Substitutions in a nanobody against a YopX family protein

The surface covered by this nanobody combines strands with neighbouring loops and the edge of a helix, and mixes hydrophobic side chains with charged ones. The target is a YopX family protein from Muribaculaceae, possibly a single domain of it. All structures and binding outcomes here were computed, and none was measured.

Target sequence: MRKYKFRGKSADTKEWLVGALVPNGKRPCIAPFGELFHLEEVSHETVGQFVELTDRNKREVYEGDILKWKEYDFEKIGVVIWSPSGVFIGHPREHGIQCIGVASTIKETEIIGNIHDNLDLLKGASNG

Starting nanobody: EVQLVESGGGLVQAGGSLRLSCVASGITYGLKGMAWYRQPPGNERDWVATIVLSVTDYADSVKGRFTVSRDNAKNTLYLQMNSLEPEDTATYYCWDYINDIWGQGTLVTVSS

Computed backbone of the complex, before any changes:
Amino acid sequence: MRKYKFRGKSADTKEWLVGALVPNGKRPCIAPFGELFHLEEVSHETVGQFVELTDRNKREVYEGDILKWKEYDFEKIGVVIWSPSGVFIGHPREHGIQCIGVASTIKETEIIGNIHDNLDLLKGASNG
Amino acid sequence: EVQLVESGGGLVQAGGSLRLSCVASGITYGLKGMAWYRQPPGNERDWVATIVLSVTDYADSVKGRFTVSRDNAKNTLYLQMNSLEPEDTATYYCWDYINDIWGQGTLVTVSS
């Protein structure tokens, strides 16, 4: 898999694009791999980095994805955050959780949506 | 290396407004997971608001009155506090929960 890969919503069509990120302040573009000279502007708030991991269904995990997993008998939901120091999984109401996403943990999770399309999943969930 | 410095606190009458700022240094990738807490005199720190990427959430006691936001170009987190009440009197702290770093706090006093 390509390490430096991003997704973003097209500013025009609202479709998700995957490729190389071309930064331009608040008007970034994505250049899809294998499509020479194709740049498309994406909404900067939707840009998310591929975190170099896949979920239990072998789907690629990006920053902004909402993951679901179980810890013992408790169902957990959280948002993927990429940083240079590691991959974190956070929840807006779980302010004391410093979840560090390790490869084995994320591989046992399920992507159930993302914060851009499925924000309501976080509002209806309570972590125990 | 990461440091957080809060400012904007002060004395305000009930019904008034304040905007708190938290300037972060040593972060090059943006403010991705930040929160505001407050500590009323003689009490423990209470959660106020969180911003995670583009998602915000608030304690019930401040919903509709407080707004958290950020400016990543300035590495600054904000808390806009409107319709202040005496119960909002506290030292306000920002927290970067990715790096587990707290600021020093800024005191807000709301007089009746």

Residues are numbered sequentially along each chain, without an antibody numbering scheme. At the start, the binder's CDR1 lay against target E63 and I81 to P84, CDR2 reached P92, R93, I115 and L119, and CDR3 met I81, F88 and H95. Each step altered the binder and was compared with the incumbent, the best design up to then.

The first step was L53R, replacing a CDR2 leucine that packed against target E63 and I115. The modelled interface deteriorated sharply. No reliable pose emerged, so poor accommodation of the long, charged arginine could only be inferred.

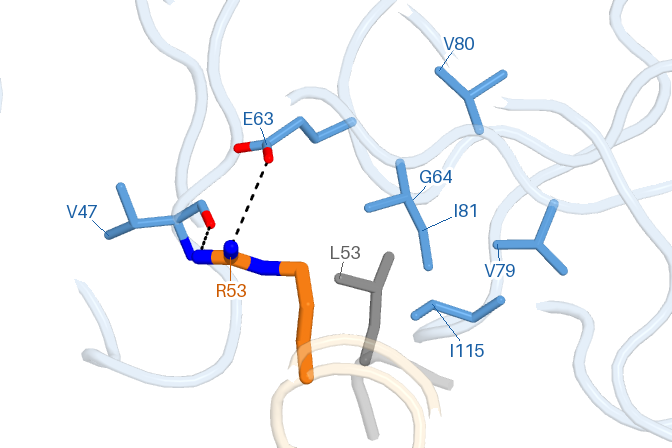
L53R near target E63, I81 and I115, with the old side chain gray, the new one orange and target residues blue. Here and below, any dashes link polar atoms that lie close in one sampled model; the discussion ignores those that don't recur across predictions.

Next came G33F+S54G. In CDR1, G33 had no stable contact, while S54 in CDR2 grazed target I115 and H116. The modelled interface improved, and this design became the incumbent. F33 packed against target I81, G90 and I97, whereas G54 made no lasting contact. Covering that hydrophobic patch was a plausible cause, although the substitutions arrived together.

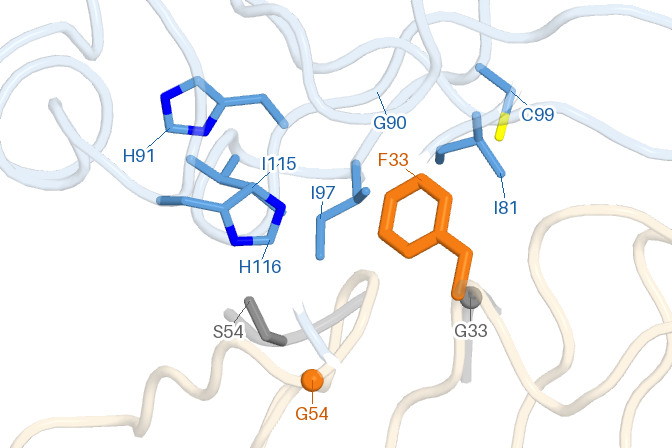
G33F+S54G with target I81, G90, I97, I115 and H116.

F33S+Y97I removed that ring and a CDR3 tyrosine that only brushed target I97. The modelled interface deteriorated. The pose shifted, with S33 scarcely reaching target I81 and the new isoleucine scarcely reaching P92. Lost hydrophobic packing was a likely contributor, but neither substitution was isolated.

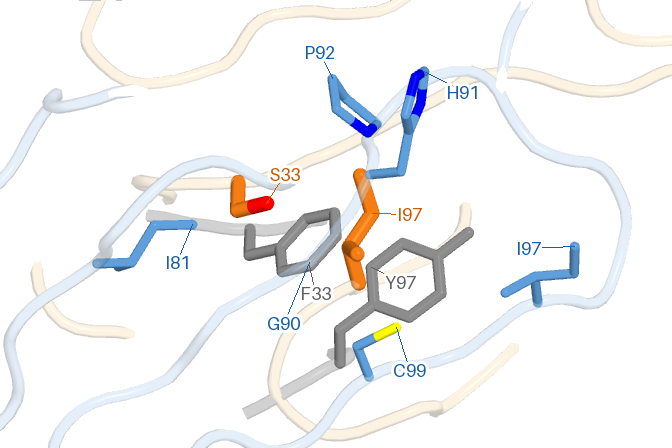
F33S+Y97I with target I81, G90, P92 and I97.

T50E changed a CDR2 threonine that packed on target P92 and hydrogen-bonded to its backbone. This made the modelled interface deteriorate. Glutamate kept the packing and formed a salt bridge with target R93, but the hydrogen bond disappeared, as did one from the binder's Y58 backbone to R93. The new charge pair apparently did not repay the disturbed fit.

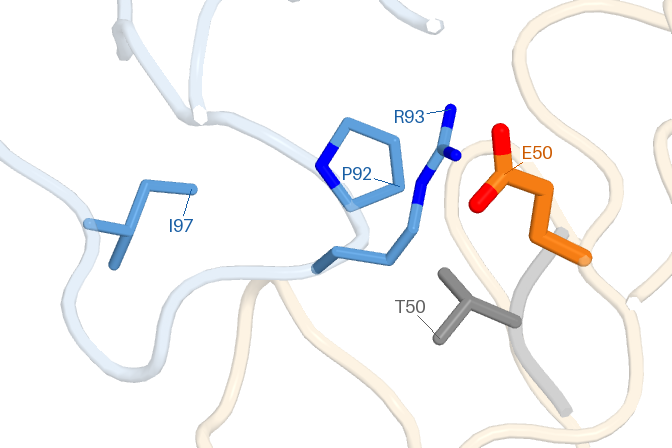
T50E with target P92, R93 and I97.

Y97G stripped away the binder's tyrosine side chain at its slight contact with target I97. The modelled interface was essentially unchanged, and the incumbent stayed. Glycine brushed the same residue, suggesting that the ring contributed little in this design.

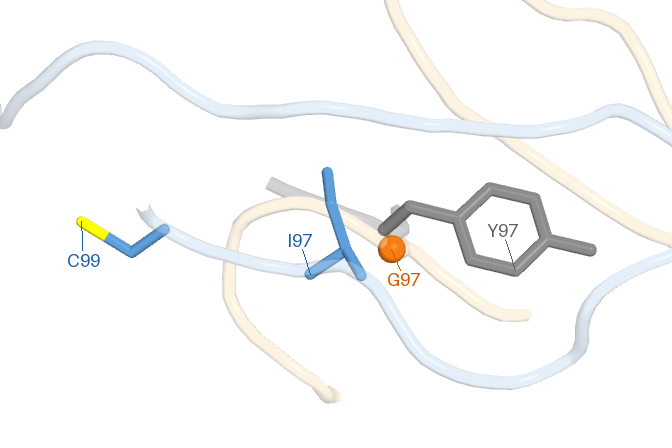
Y97G with target I97 and C99.

In F33Y+L53A, the old phenylalanine had covered target I81, G90 and I97, and the leucine had packed on E63, I81 and I115. A large deterioration of the modelled interface followed. In a shifted pose, Y33 hydrogen-bonded to target E63 and the W82 backbone, A53 made only glancing contacts, and binder K32 lost its packing on E63 and I81. The hydroxyl may have drawn the ring off its patch, though the shortened leucine could also have mattered.

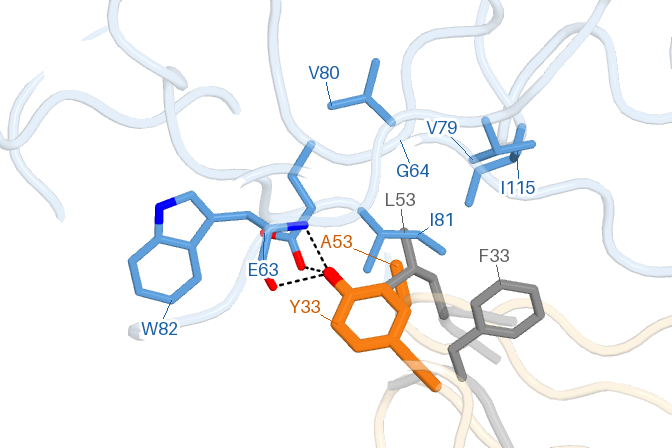
F33Y+L53A with target E63, I81, W82 and I115.

K32L replaced a CDR1 lysine that packed on target E63 and I81, formed a salt bridge with E63 and hydrogen-bonded to the W82 backbone. The modelled interface deteriorated severely, leaving no dependable pose. Leucine can supply neither polar interaction, which probably explained the loss.

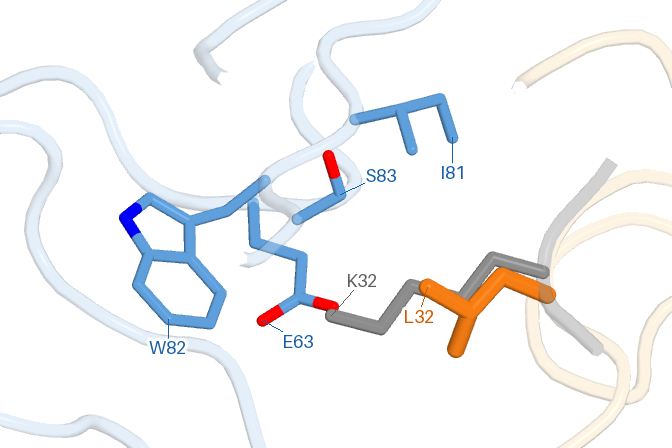
K32L with target E63, I81 and W82.

V55L enlarged a CDR2 valine resting on target I115 and L119. The modelled interface held about level, so the substitution was not kept. Leucine touched the same residues, although binder T50 and Y58 lost hydrogen bonds elsewhere. This hydrophobic spot seemed to accept extra bulk without rewarding it.

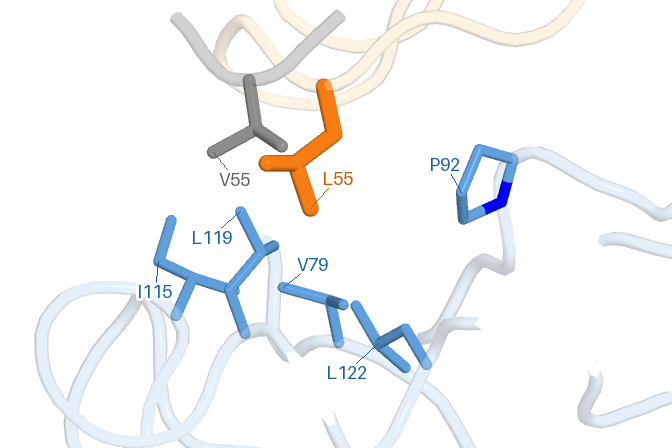
V55L with target I115, L119 and L122.

L53T put a smaller, partly polar residue where leucine met target E63, I81 and I115. There was no appreciable change in the modelled interface, and the incumbent remained. Threonine packed only on E63, while binder Y97 gained a hydrogen bond to the target's E94 backbone. Leucine's full hydrophobic reach appeared dispensable.

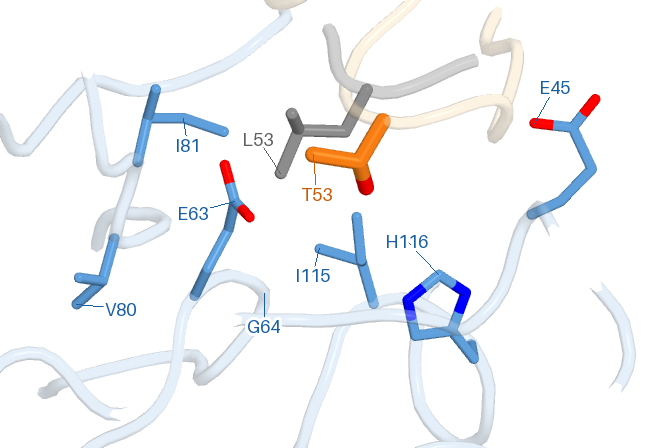
L53T with target E63, I81 and I115.

K32W returned to the lysine that engaged target E63, I81 and W82. The modelled interface deteriorated greatly. No trustworthy pose was found, and the parallel with leucine suggested that hydrophobic bulk could not replace the charged amine.

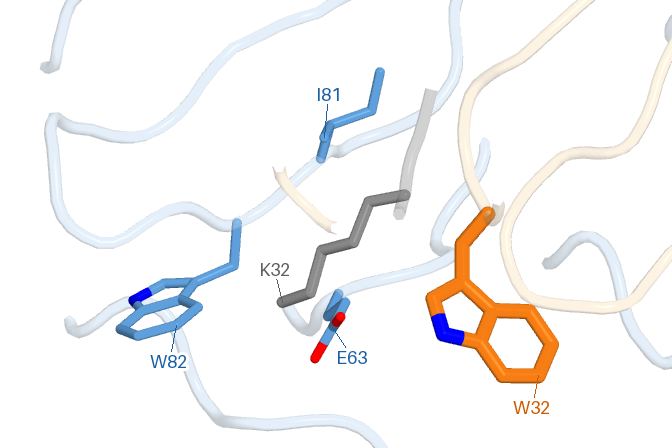
K32W with target E63, I81 and W82.

F33V trimmed the ring lying on target I81, G90 and I97. With this substitution the modelled interface deteriorated. Valine still packed on both isoleucines but no longer on G90. Made alone, the change supported a role for the ring itself, whose flat face probably suits the backbone exposed at a glycine.

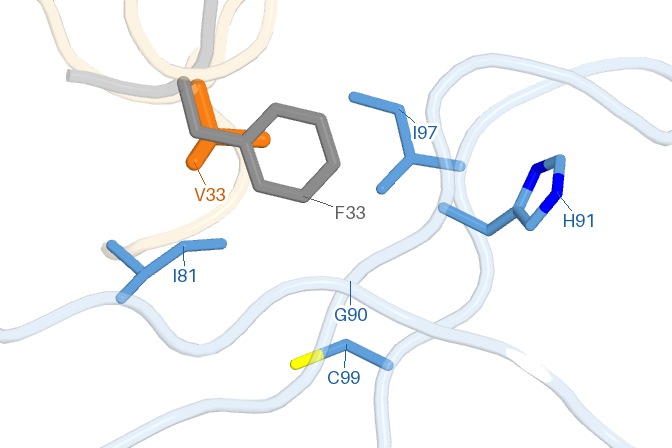
F33V with target I81, G90 and I97.

V55A+I98F altered the valine on target I115 and L119 and a CDR3 isoleucine on F88. The modelled interface deteriorated markedly. A55 retained only I115, and F98 spread over target I81, S83 and F88, while binder T50 and Y58 lost hydrogen bonds. Reduced packing at one site or crowding at the other could have been responsible.

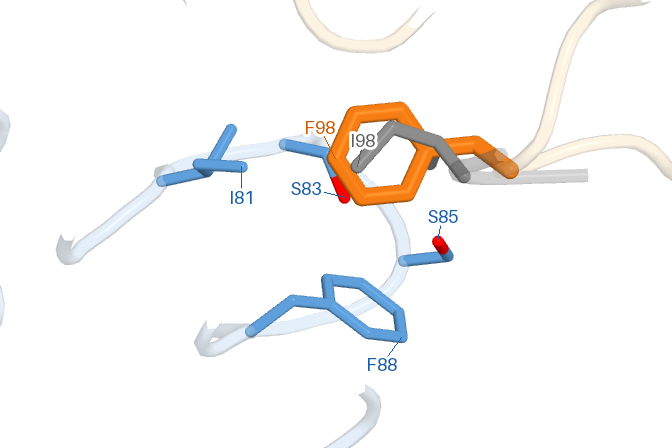
I98F with target I81, S83 and F88.

Y29T+L53R changed a CDR1 tyrosine on target S83 and P84, along with the leucine on E63, I81 and I115. The result was a steep deterioration of the modelled interface. T29 kept S83, and R53 formed a salt bridge with target E63 and a hydrogen bond to the target's V47 backbone. Binder K32 lost its packing on E63, but so it had with the tolerated L53T. The contacts thus explained little, although the earlier L53R result made arginine the likelier cause.

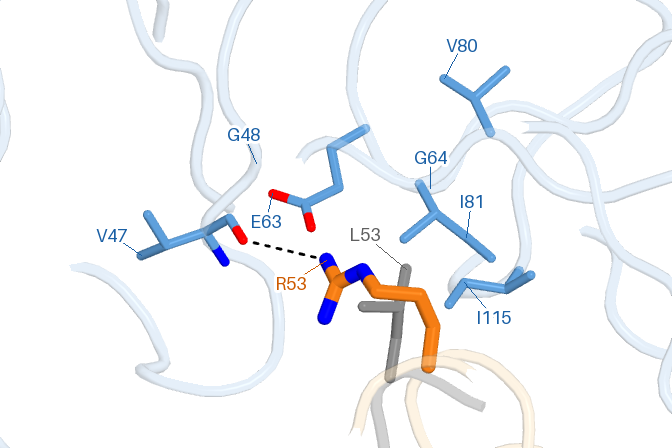
L53R with target V47, E63, I81 and I115.

Y29D placed a short acid where the tyrosine packed on target S83 and P84. The modelled interface improved, making this the new incumbent. D29 hardly touched S83, but binder F33 gained packing on target P92, and framework Y37 and W47 gained hydrogen bonds to the target backbone at H95 and P92, respectively. The local contacts did not explain the gain, which may have come from a slight reseating of the binder.

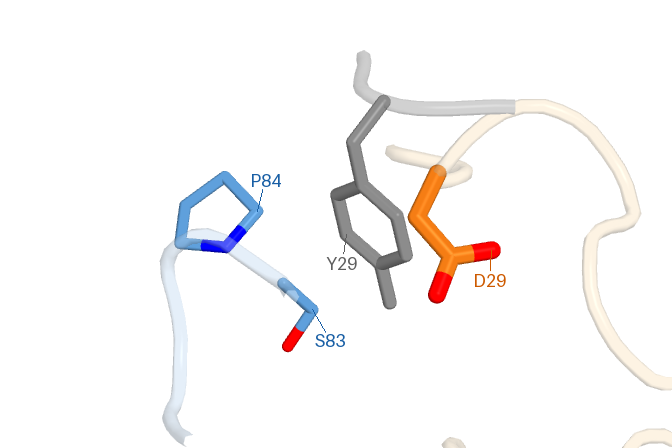
Y29D with target S83 and P84.

V52N+I98V replaced a CDR2 valine that now packed on target I115 and the isoleucine on I81 and F88. The modelled interface deteriorated drastically. With no credible pose, the cost of a polar amide at one hydrophobic contact could not be separated from that of a shorter side chain at the other.

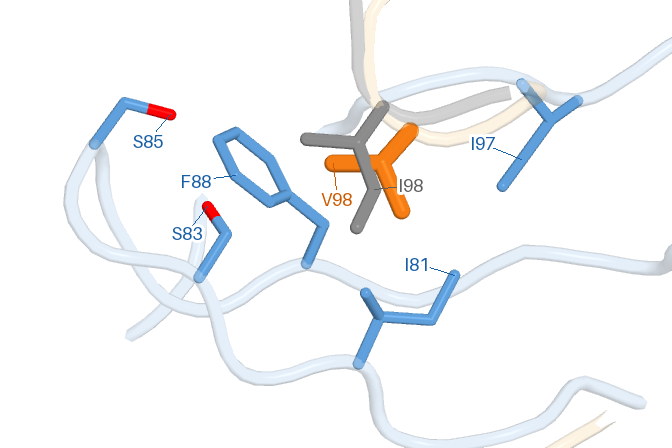
I98V with target I81, S83 and F88.

K32F+Y97N removed the lysine at target E63, I81 and W82, and the tyrosine, which by now packed on target P92 and I97 and hydrogen-bonded to the P92 and E94 backbone. Here the modelled interface deteriorated by a wide margin. F32 packed only on target S83, and N97 made faint contacts. Losing the lysine's polar interactions fitted the earlier results, though the tyrosine may have counted too.

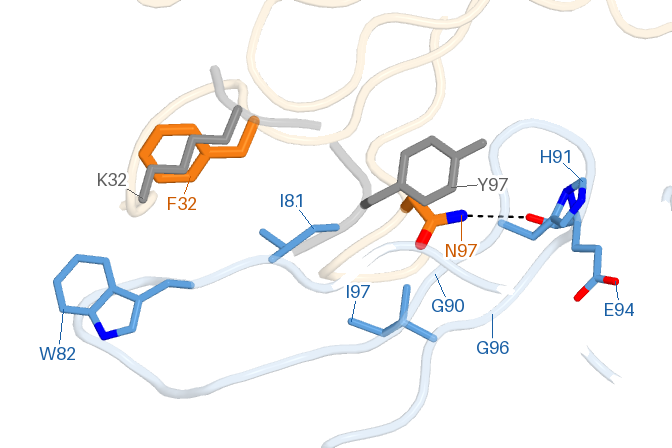
Y97N+K32F with target I81, W82, E94 and I97.

T56F+W95S changed a CDR2 threonine that grazed target L119 and a CDR3 tryptophan packed on target H95 and G96. Deterioration of the modelled interface followed. Neither new residue held a contact, and binder Y37 and W47 lost their hydrogen bonds to the target backbone. The tryptophan had probably helped seat this loop, but it was not replaced alone.

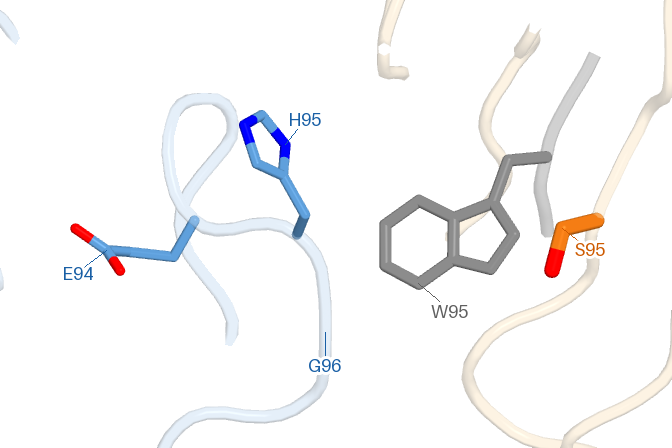
W95S with target E94, H95 and G96.

G54S+V55G restored serine where glycine lightly touched target E45 and removed the valine on I115 and L119. The modelled interface deteriorated. S54 just reached target I115 and H116, G55 skimmed P92 and L119, and binder F33 lost its packing on target I97. Lost hydrophobic cover or altered loop flexibility could account for this.

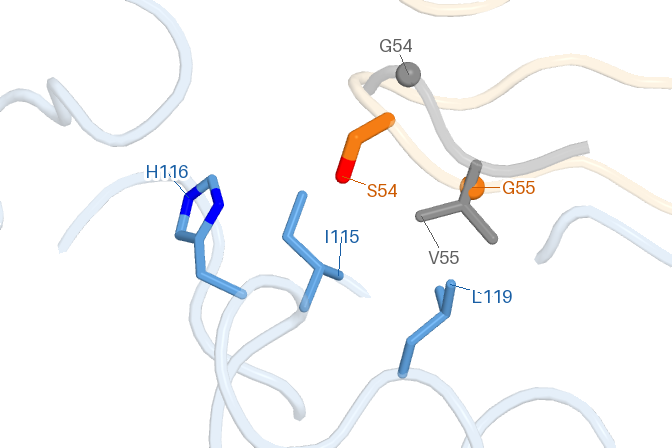
V55G+G54S with target I115, H116 and L119, the old binder laid onto the new pose.

The best design overall carried Y29D+G33F+S54G. Its modelled interface was greatly improved over the start and was predicted with confidence.

Final nanobody: EVQLVESGGGLVQAGGSLRLSCVASGITDGLKFMAWYRQPPGNERDWVATIVLGVTDYADSVKGRFTVSRDNAKNTLYLQMNSLEPEDTATYYCWDYINDIWGQGTLVTVSS

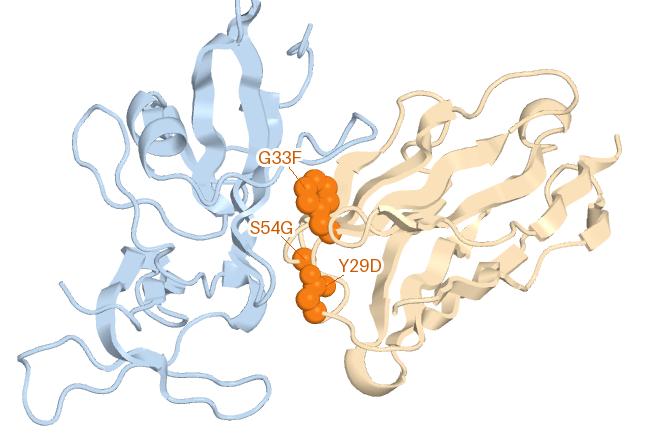
The final complex, with the target pale blue, the binder pale orange and side chains differing from the start as orange spheres.

For this target, the predictions favor a lysine at binder position 32, pairing with target E63 and the W82 backbone, and a phenylalanine at 33, covering target I81, G90, P92 and I97. They favor keeping binder T50 against target P92, within a loop also held by the binder's Y37, W47, D57, W95 and Y97. Moderately sized hydrophobic residues appear suitable at binder 52 and 55, facing target I115 and L119, and at 98, facing I81 and F88, though that evidence came mostly from paired substitutions. Binder position 53 accepted leucine or threonine, and aspartate was preferred to tyrosine at 29. The predictions argue against hydrophobic replacements for K32, smaller residues at 33, arginine at 53 and glutamate at 50, even where a new salt bridge forms.